# Mutating a helical minibinder against a DUF7660 protein

The binder covered a largely helical surface on a DUF7660 domain-containing protein from Paenibacillaceae, where leucine, isoleucine, valine and aromatic side chains lay among charged and polar ones. The binder had 66 residues and met this surface with two helices. The structures and binding effects described here may be plausible, but all were computed rather than measured.

Target sequence: MNIYEELAEVDGRDGFIEFVHRLTKDLEENGEEWANVTLKDYLLGIASWVEDGVHERDEQNGRMPGASVPRRADVEWERLAFLLFAAGRYE

Starting binder: SMAINILKQLIEGFEELKKYYREIIAKSPGSPRAERAEEALEFIEILQDALEEVLEDLEAKEAAAQ

Folding the sequences together gives this model.
Amino acid sequence: MNIYEELAEVDGRDGFIEFVHRLTKDLEENGEEWANVTLKDYLLGIASWVEDGVHERDEQNGRMPGASVPRRADVEWERLAFLLFAAGRYE
Amino acid sequence: SMAINILKQLIEGFEELKKYYREIIAKSPGSPRAERAEEALEFIEILQDALEEVLEDLEAKEAAAQ
């Protein structure tokens, strides 16, 4: 299963933990596909994603919850996994 | 292990990001920029808490393997 399919199947806390393991292996095995591979660049990717993501449409006309910073009660493990995946690639 | 060290460094980096956002909030309380920084700060705190759970799980697994 490729990492995009694994990301789509993240479910709950345990799924998130397993996905973080997979993401570290992806960096080791497919690091050439990552844009942000230093700690500094990765952190900047996270910050940029959070600051920019409040208004991008994650699916359609900007309705997506990912377009706004989630309230603490609404945070889903799948969305956190998506952020971590995207941070390695977001420029 | 490598994964544990990477997570520790990342979590330390989140402390610097939170400090950055807190300084923006303190310098411009109530401004639109401070409001965005407060939202970003809350999200980074949620993400850090989630990663700390991952780190605890990994450390527990390594300790059990000894």
């Amino acid at each position: 299963m490729n990492i995009y399919e694994e990301l789509a199947e993240v479910d709950g806390r345990d799924g998130f933990i397993e996905f973080v393991h997979r993401l570290t292996k992806d960096l080791e095995e497919n690091g050439e596909e990552w844009a942000n591979v230093t700690l500094k660049d990765y952190l900047l990717g996270i910050a940029s994603w959070v600051e920019d993501g409040v208004h991008e449409r994650d699916e359609q006309n900007g309705r997506m919850p990912g377009a706004s910073v989630p309230r603490r009660a609404d945070v889903e493990w799948e969305r956190l996994a998506f952020l971590l995946f995207a941070a390695g690639r977001y420029e | 292990s490598m994964a544990i060290n990477i997570l520790k460094q990342l979590i330390e980096g989140f402390e610097e990001l939170k400090k950055y956002y807190r300084e923006i909030i303190a310098k411009s309380p109530g401004s639109p920029r401070a409001e965005r920084a407060e939202e970003a700060l809350e999200f980074i705190e949620i993400l850090q808490d989630a990663l700390e759970e991952v780190l605890e799980d990994l450390e527990a697994k390594e300790a059990a393997a000894q």

Each variant was made by mutating the running best, initially the starting binder.

## Variant 1: Met9, Val44, Ile51 and Pro58

With methionine in place of Gln9, valine in place of Ile44, isoleucine in place of Leu51 and proline in place of Leu58, the binder ranked worse. On helix 2, Leu51 had rested against target Phe16 and Leu58 against target His21, while Gln9 and Ile44 had only grazed the surface. No reliable pose emerged. Proline and β-branched residues may have weakened helix 2, but their effects could not be separated.

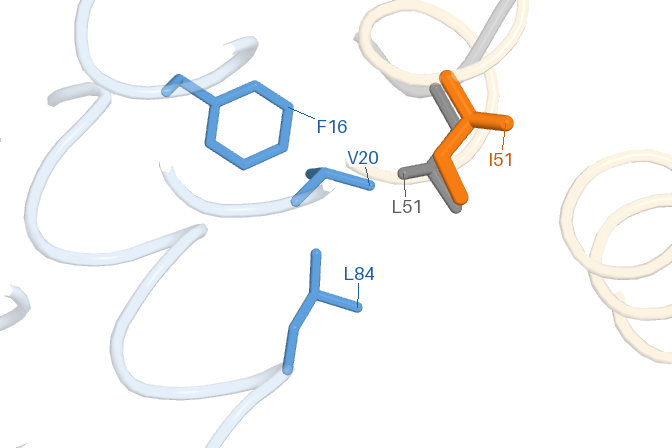
Isoleucine (orange) in place of Leu51 (gray), overlaid on the earlier pose, with target Phe16, Val20 and Leu84 in blue. These views use one predicted model apiece and draw its polar contacts as dashes; the discussion ignores those that don't recur across predictions.

## Variant 2: Val46

Valine in place of Ile46 left the ranking essentially unchanged and was not kept. The isoleucine, on helix 2, had packed against target Arg72 and Val75, whereas the shorter valine only brushed Arg71 and Val75. That packing apparently mattered little, although contacts also shifted elsewhere.

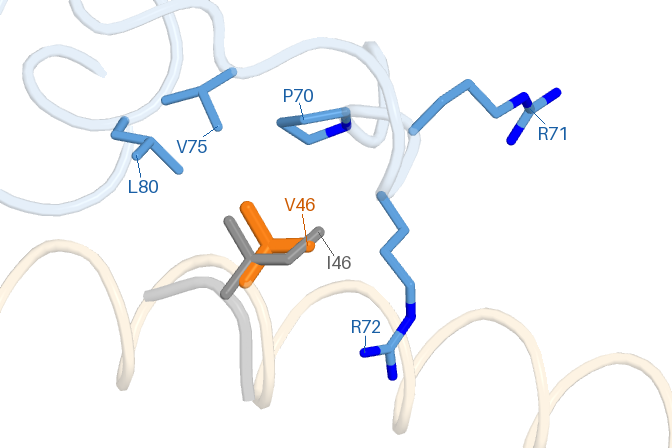
Valine in place of Ile46, with target Arg71, Arg72 and Val75.

## Variant 3: Glu3 and Thr31

Glutamate in place of Ala3, together with threonine in place of Ser31, was predicted to stabilize the complex, and this became the running best. Early in helix 1, the alanine had scarcely reached target Thr24, but the longer, polar glutamate hydrogen-bonded to target His21. Loop residue 31 made no lasting contact in either form. The new bond was a plausible cause, though binder Phe43 also changed partners, moving toward target Val54 and Arg57.

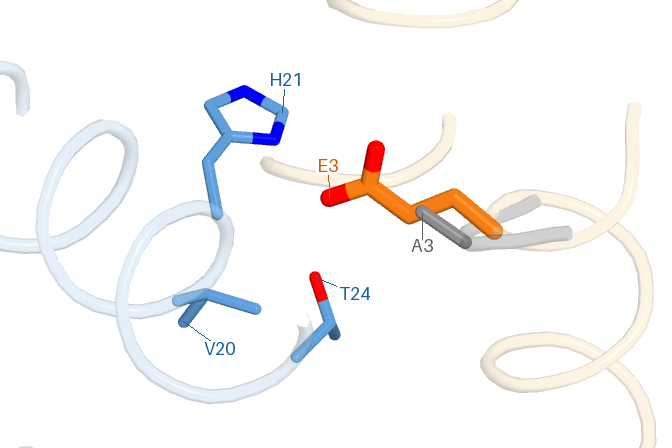
Glutamate in place of Ala3, with target Val20, His21 and Thr24.

## Variant 4: His14, Gly40, Ala42 and Glu57

This variant carried histidine in place of Phe14, glycine in place of Ala40, alanine in place of Glu42 and glutamate in place of Asp57, and it was predicted to bind far more weakly. Phe14 had covered target Leu43 and Ile46, Asp57 had leaned on target Ile17, and the others had been marginal. The variant could not be placed confidently, but a polar ring on a hydrophobic patch and a flexible glycine within helix 2 were both reasonable suspects.

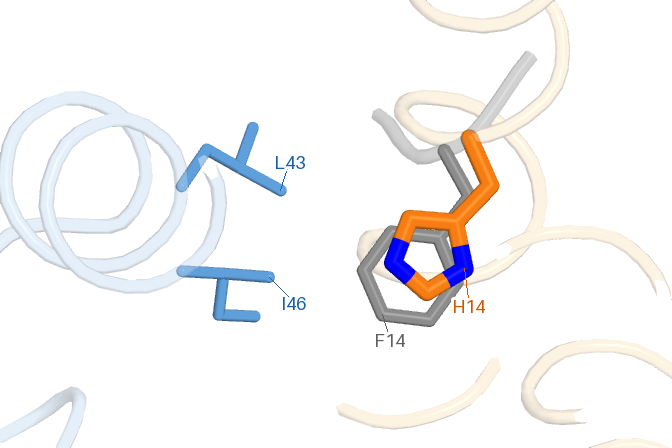
Histidine in place of Phe14, overlaid on the earlier pose, with target Leu43 and Ile46.

## Variant 5: Thr50

On its own, threonine in place of Ala50 was computed to be highly unfavorable. The alanine's methyl group, on helix 2, had nestled against target Phe16 and Trp77. The variant gave no dependable pose, but these aromatic rings probably left too little room for a branched side chain bearing a hydroxyl.

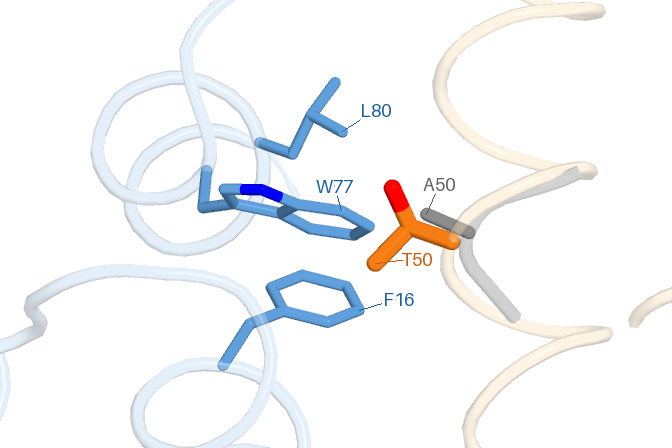
Threonine in place of Ala50, overlaid on the earlier pose, with target Phe16, Trp77 and Leu80.

## Variant 6: Met14, Arg21, Trp42 and Tyr51

Methionine in place of Phe14, arginine in place of Tyr21, tryptophan in place of Glu42 and tyrosine in place of Leu51 together ranked far worse. Tyr21 had packed against target Glu51 and hydrogen-bonded to it, while binder Leu51 had met target Phe16 and Leu84. With Phe14 changed too, packing on both helices was at stake, and the model was too uncertain to single out a cause.

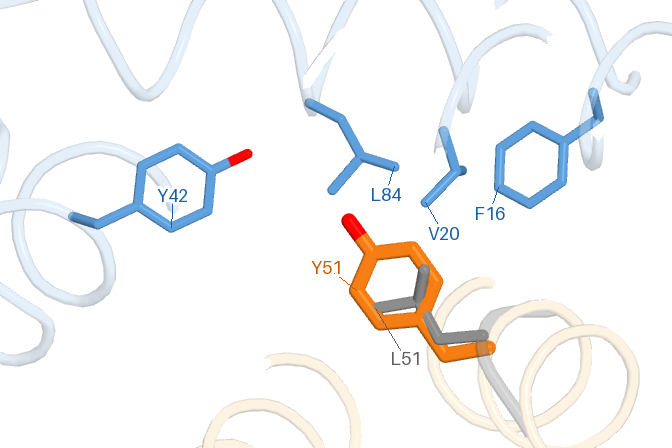
Tyrosine in place of Leu51, overlaid on the earlier pose, with target Phe16, Val20, Tyr42 and Leu84.

## Variant 7: Asp42 and Asp53

Aspartate in place of both Glu42 and Glu53 was predicted to destabilize the complex greatly. Both sat on helix 2, where Glu42 had skimmed target Pro70 to Arg72 and Glu53 had formed a salt bridge with target Arg13. Aspartate kept the charge but was a methylene shorter, so it may have fallen short of Arg13. There was no trustworthy pose in which to check this.

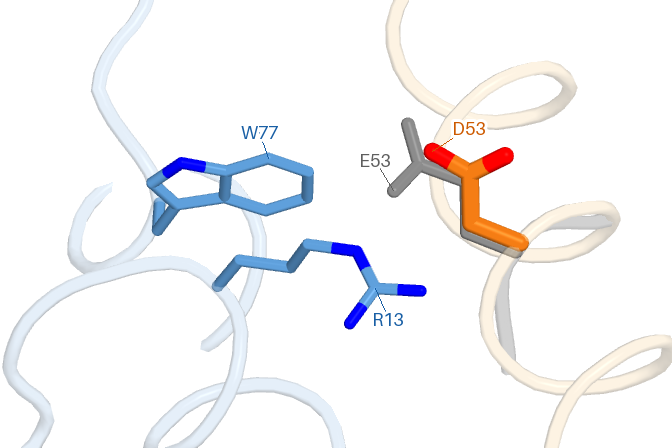
Aspartate in place of Glu53, overlaid on the earlier pose, with target Arg13 and Trp77.

## Variant 8: Asn39

With asparagine in place of Glu39, the design was predicted to bind more weakly. This helix 2 glutamate had lain against target Val54 and paired with target Arg57, despite the nearby negative charge of target Asp58. The new pose was uncertain, but losing the salt bridge and some reach may have outweighed any relief from repulsion.

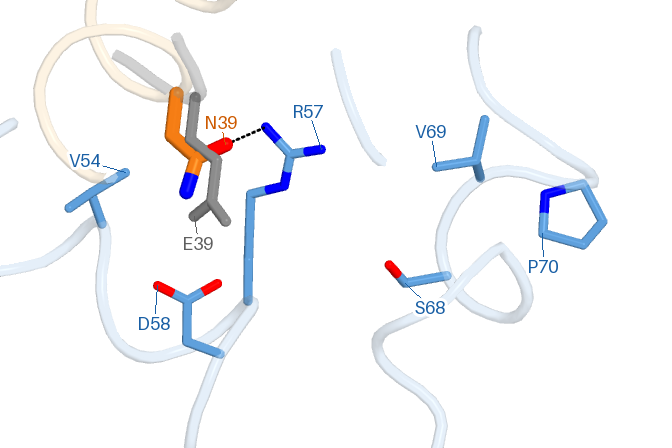
Asparagine in place of Glu39, with target Val54, Arg57 and Asp58.

## Variant 9: Tyr2, Trp17, Leu39 and Ile47

Combining tyrosine in place of Met2, tryptophan in place of Leu17, leucine in place of Glu39 and isoleucine in place of Leu47 was computed to be strongly unfavorable. Met2 and Leu17 had made glancing contacts, whereas Leu47 had sat on target Leu80 and Leu84. No convincing pose was found. Leucine could not replace the salt bridge from Glu39, and the bulky tryptophan or branched isoleucine may also have fitted poorly.

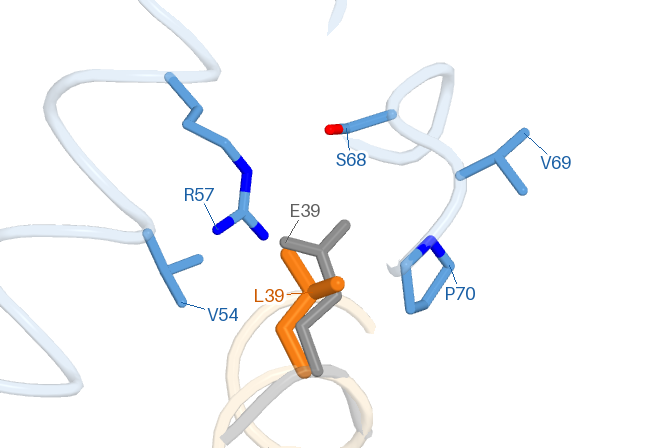
Leucine in place of Glu39, overlaid on the earlier pose, with target Val54 and Arg57.

## Variant 10: His36 and Arg53

Given histidine in place of Arg36 and arginine in place of Glu53, the binder ranked far worse. On helix 2, Arg36 had rested on target Val54, and Glu53 had paired with target Arg13. Reversing that charge probably turned attraction into repulsion, though the pose was unresolved and the histidine may have contributed.

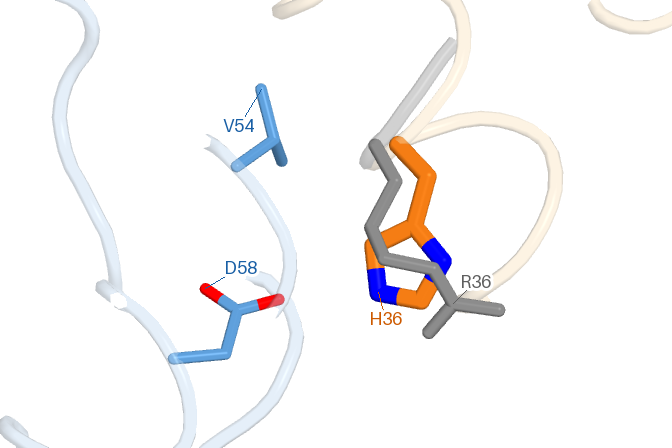
Histidine in place of Arg36, overlaid on the earlier pose, with target Val54 and Asp58.

## Variant 11: Leu14

Leucine in place of Phe14 gave a design predicted to bind far more tightly, and it became the running best. From helix 1, the leucine still packed against target Leu43 but no longer against target Ile46. Meanwhile, binder Phe43 left target Val54 and Arg57 and returned to Leu80 and Leu83. The local contacts did not explain the gain, but a compact, fully nonpolar side chain may have let both helices settle better.

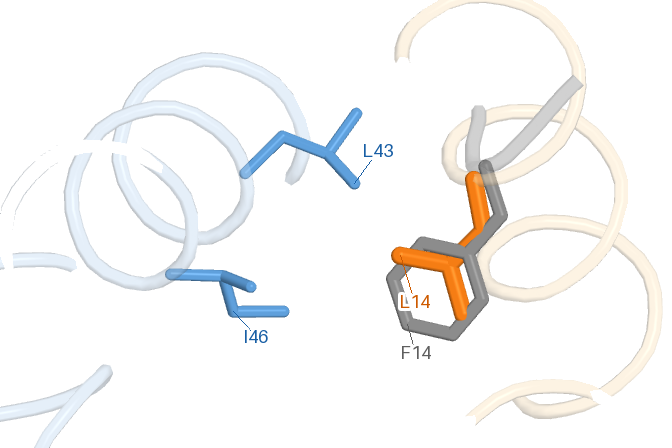
Leucine in place of Phe14, with target Leu43 and Ile46.

## Variant 12: Arg21 and Met47

Arginine in place of Tyr21, paired with methionine in place of Leu47, was predicted to destabilize the complex severely. Leu47 had fitted among target Ile46, Leu80 and Leu84, and Tyr21 had offered target Glu51 both packing and a hydrogen bond. Arginine could in principle pair with that glutamate, yet no credible pose resulted. Either flexible replacement may have lacked the shape its site needed.

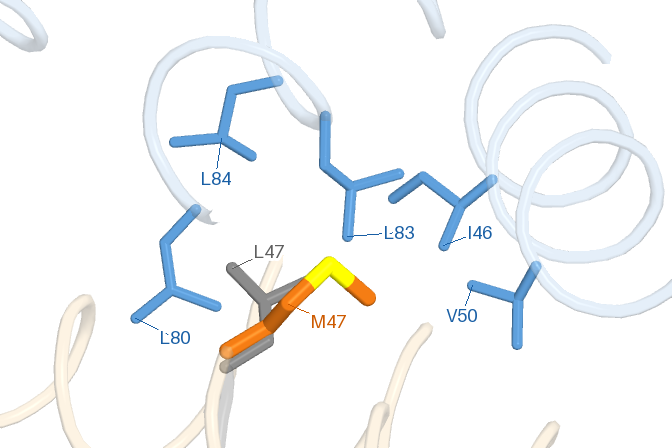
Methionine in place of Leu47, overlaid on the earlier pose, with target Ile46, Leu80 and Leu84.

## Variant 13: His3 and Ala17

The variant with histidine in place of Glu3 and alanine in place of Leu17 ranked far worse. Glu3 had been hydrogen-bonding to target His21 and Thr24, and Leu17 had come to lie on target Ala47. The complex could not be modelled confidently, but helix 1 may have lost both a polar tether and hydrophobic bulk.

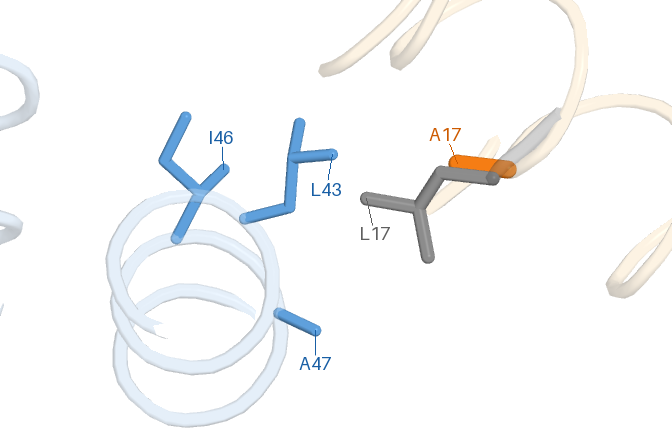
Alanine in place of Leu17, overlaid on the earlier pose, with target Leu43, Ile46 and Ala47.

## Variant 14: Met43

Methionine in place of Phe43 was computed to be favorable and was carried forward. On helix 2, it kept the ring's contacts with target Val50 and Leu83 but gave up Leu80. Binder Leu14 now reached target Ile46, and binder Leu47 reached target Leu83, suggesting that the slimmer, more pliable side chain let its neighbours pack more closely.

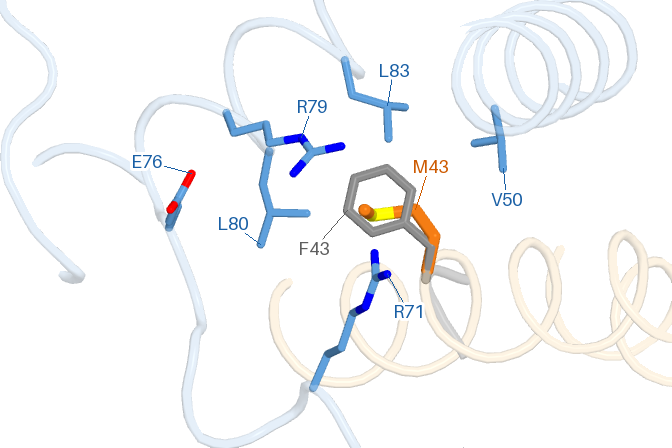
Methionine in place of Phe43, with target Val50, Leu80 and Leu83.

## Variant 15: Leu6, Phe35, Thr40 and Gln46

With leucine in place of Ile6, phenylalanine in place of Glu35, threonine in place of Ala40 and glutamine in place of Ile46, the design ranked better and became the running best. Thr40 packed against target Val50, which the alanine had only grazed, while Gln46 loosened the isoleucine's contact with target Leu80. Leu6 just reached target Thr24, and residue 35 still had no steady partner. Elsewhere, binder Leu17 gained target Leu43, and binder Leu51 gained target Phe16. The threonine's added bulk may have helped, but it was not tested alone.

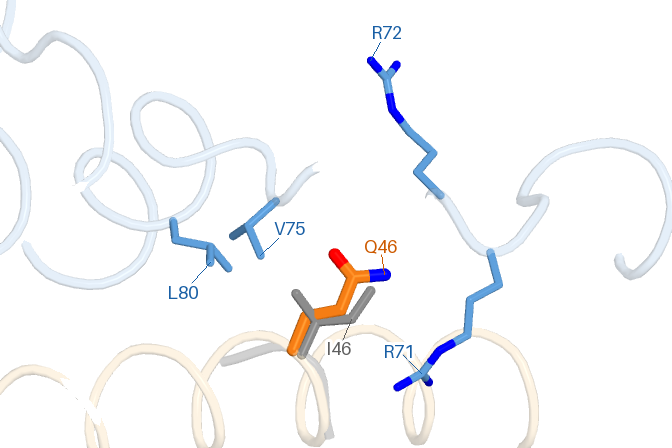
Glutamine in place of Ile46, with target Arg72, Val75 and Leu80.

## Variant 16: Asp42

Aspartate in place of Glu42 was computed to be roughly neutral and was not adopted. The glutamate had lacked a steady partner, whereas the aspartate formed a salt bridge with target Arg72, and binder Gln46 settled onto target Leu80. The ion pair may have been too exposed to add much. In hindsight, this pointed to Asp53 as the likelier problem in variant 7, although the background differed.

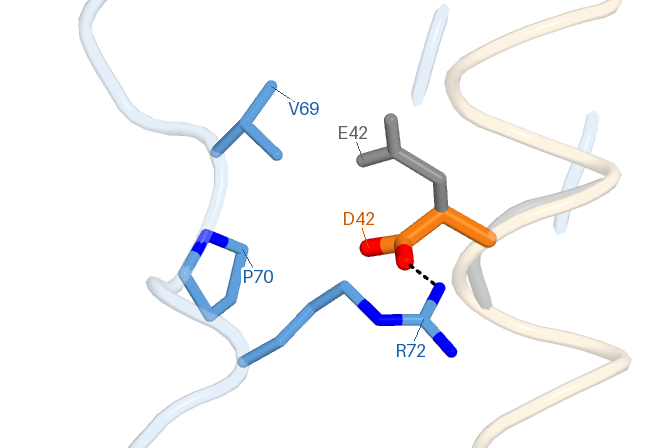
Aspartate in place of Glu42, with target Val69, Pro70 and Arg72.

## The final design

Variant 15 was the overall best, ranking far better than the start, with a confidently predicted interface. It had acquired Glu3, Leu6, Leu14, Thr31, Phe35, Thr40, Met43 and Gln46.

Final binder: SMEINLLKQLIEGLEELKKYYREIIAKSPGTPRAFRAEETLEMIEQLQDALEEVLEDLEAKEAAAQ

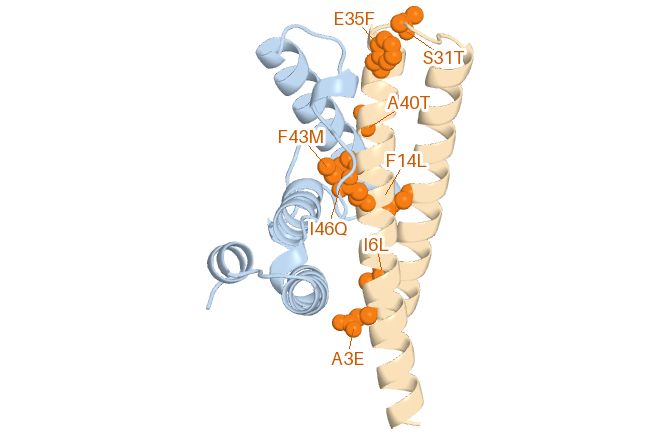
The whole final complex, with the target pale blue, the binder pale orange and the side chains that differ from the start as orange spheres.

## What this target wants from a binder

The predictions favored a hydrophobic face built from modestly sized side chains. On helix 1, Leu10, Leu14 and Leu17 covered target Tyr42, Leu43, Ile46 and Ala47. On helix 2, Met43 and Leu47 met target Val50, Leu80, Leu83 and Leu84, while Ala50, Leu51 and Val54 gathered around target Phe16. Single mutations gave the clearest preferences: leucine over phenylalanine at binder position 14, methionine over phenylalanine at 43, and alanine over threonine at 50.

Around that face, the models favored glutamate over asparagine at binder position 39. Evidence from combined mutations also supported Glu53 opposite target Arg13, Tyr21 against target Glu51, and Glu3 near target His21 and Thr24.

The predictions argued against extra bulk at binder position 50 and, less directly, against a polar residue at 14, a shortened or reversed charge at 53, replacements for Leu17, Leu47 or Leu51, and proline or glycine within helix 2.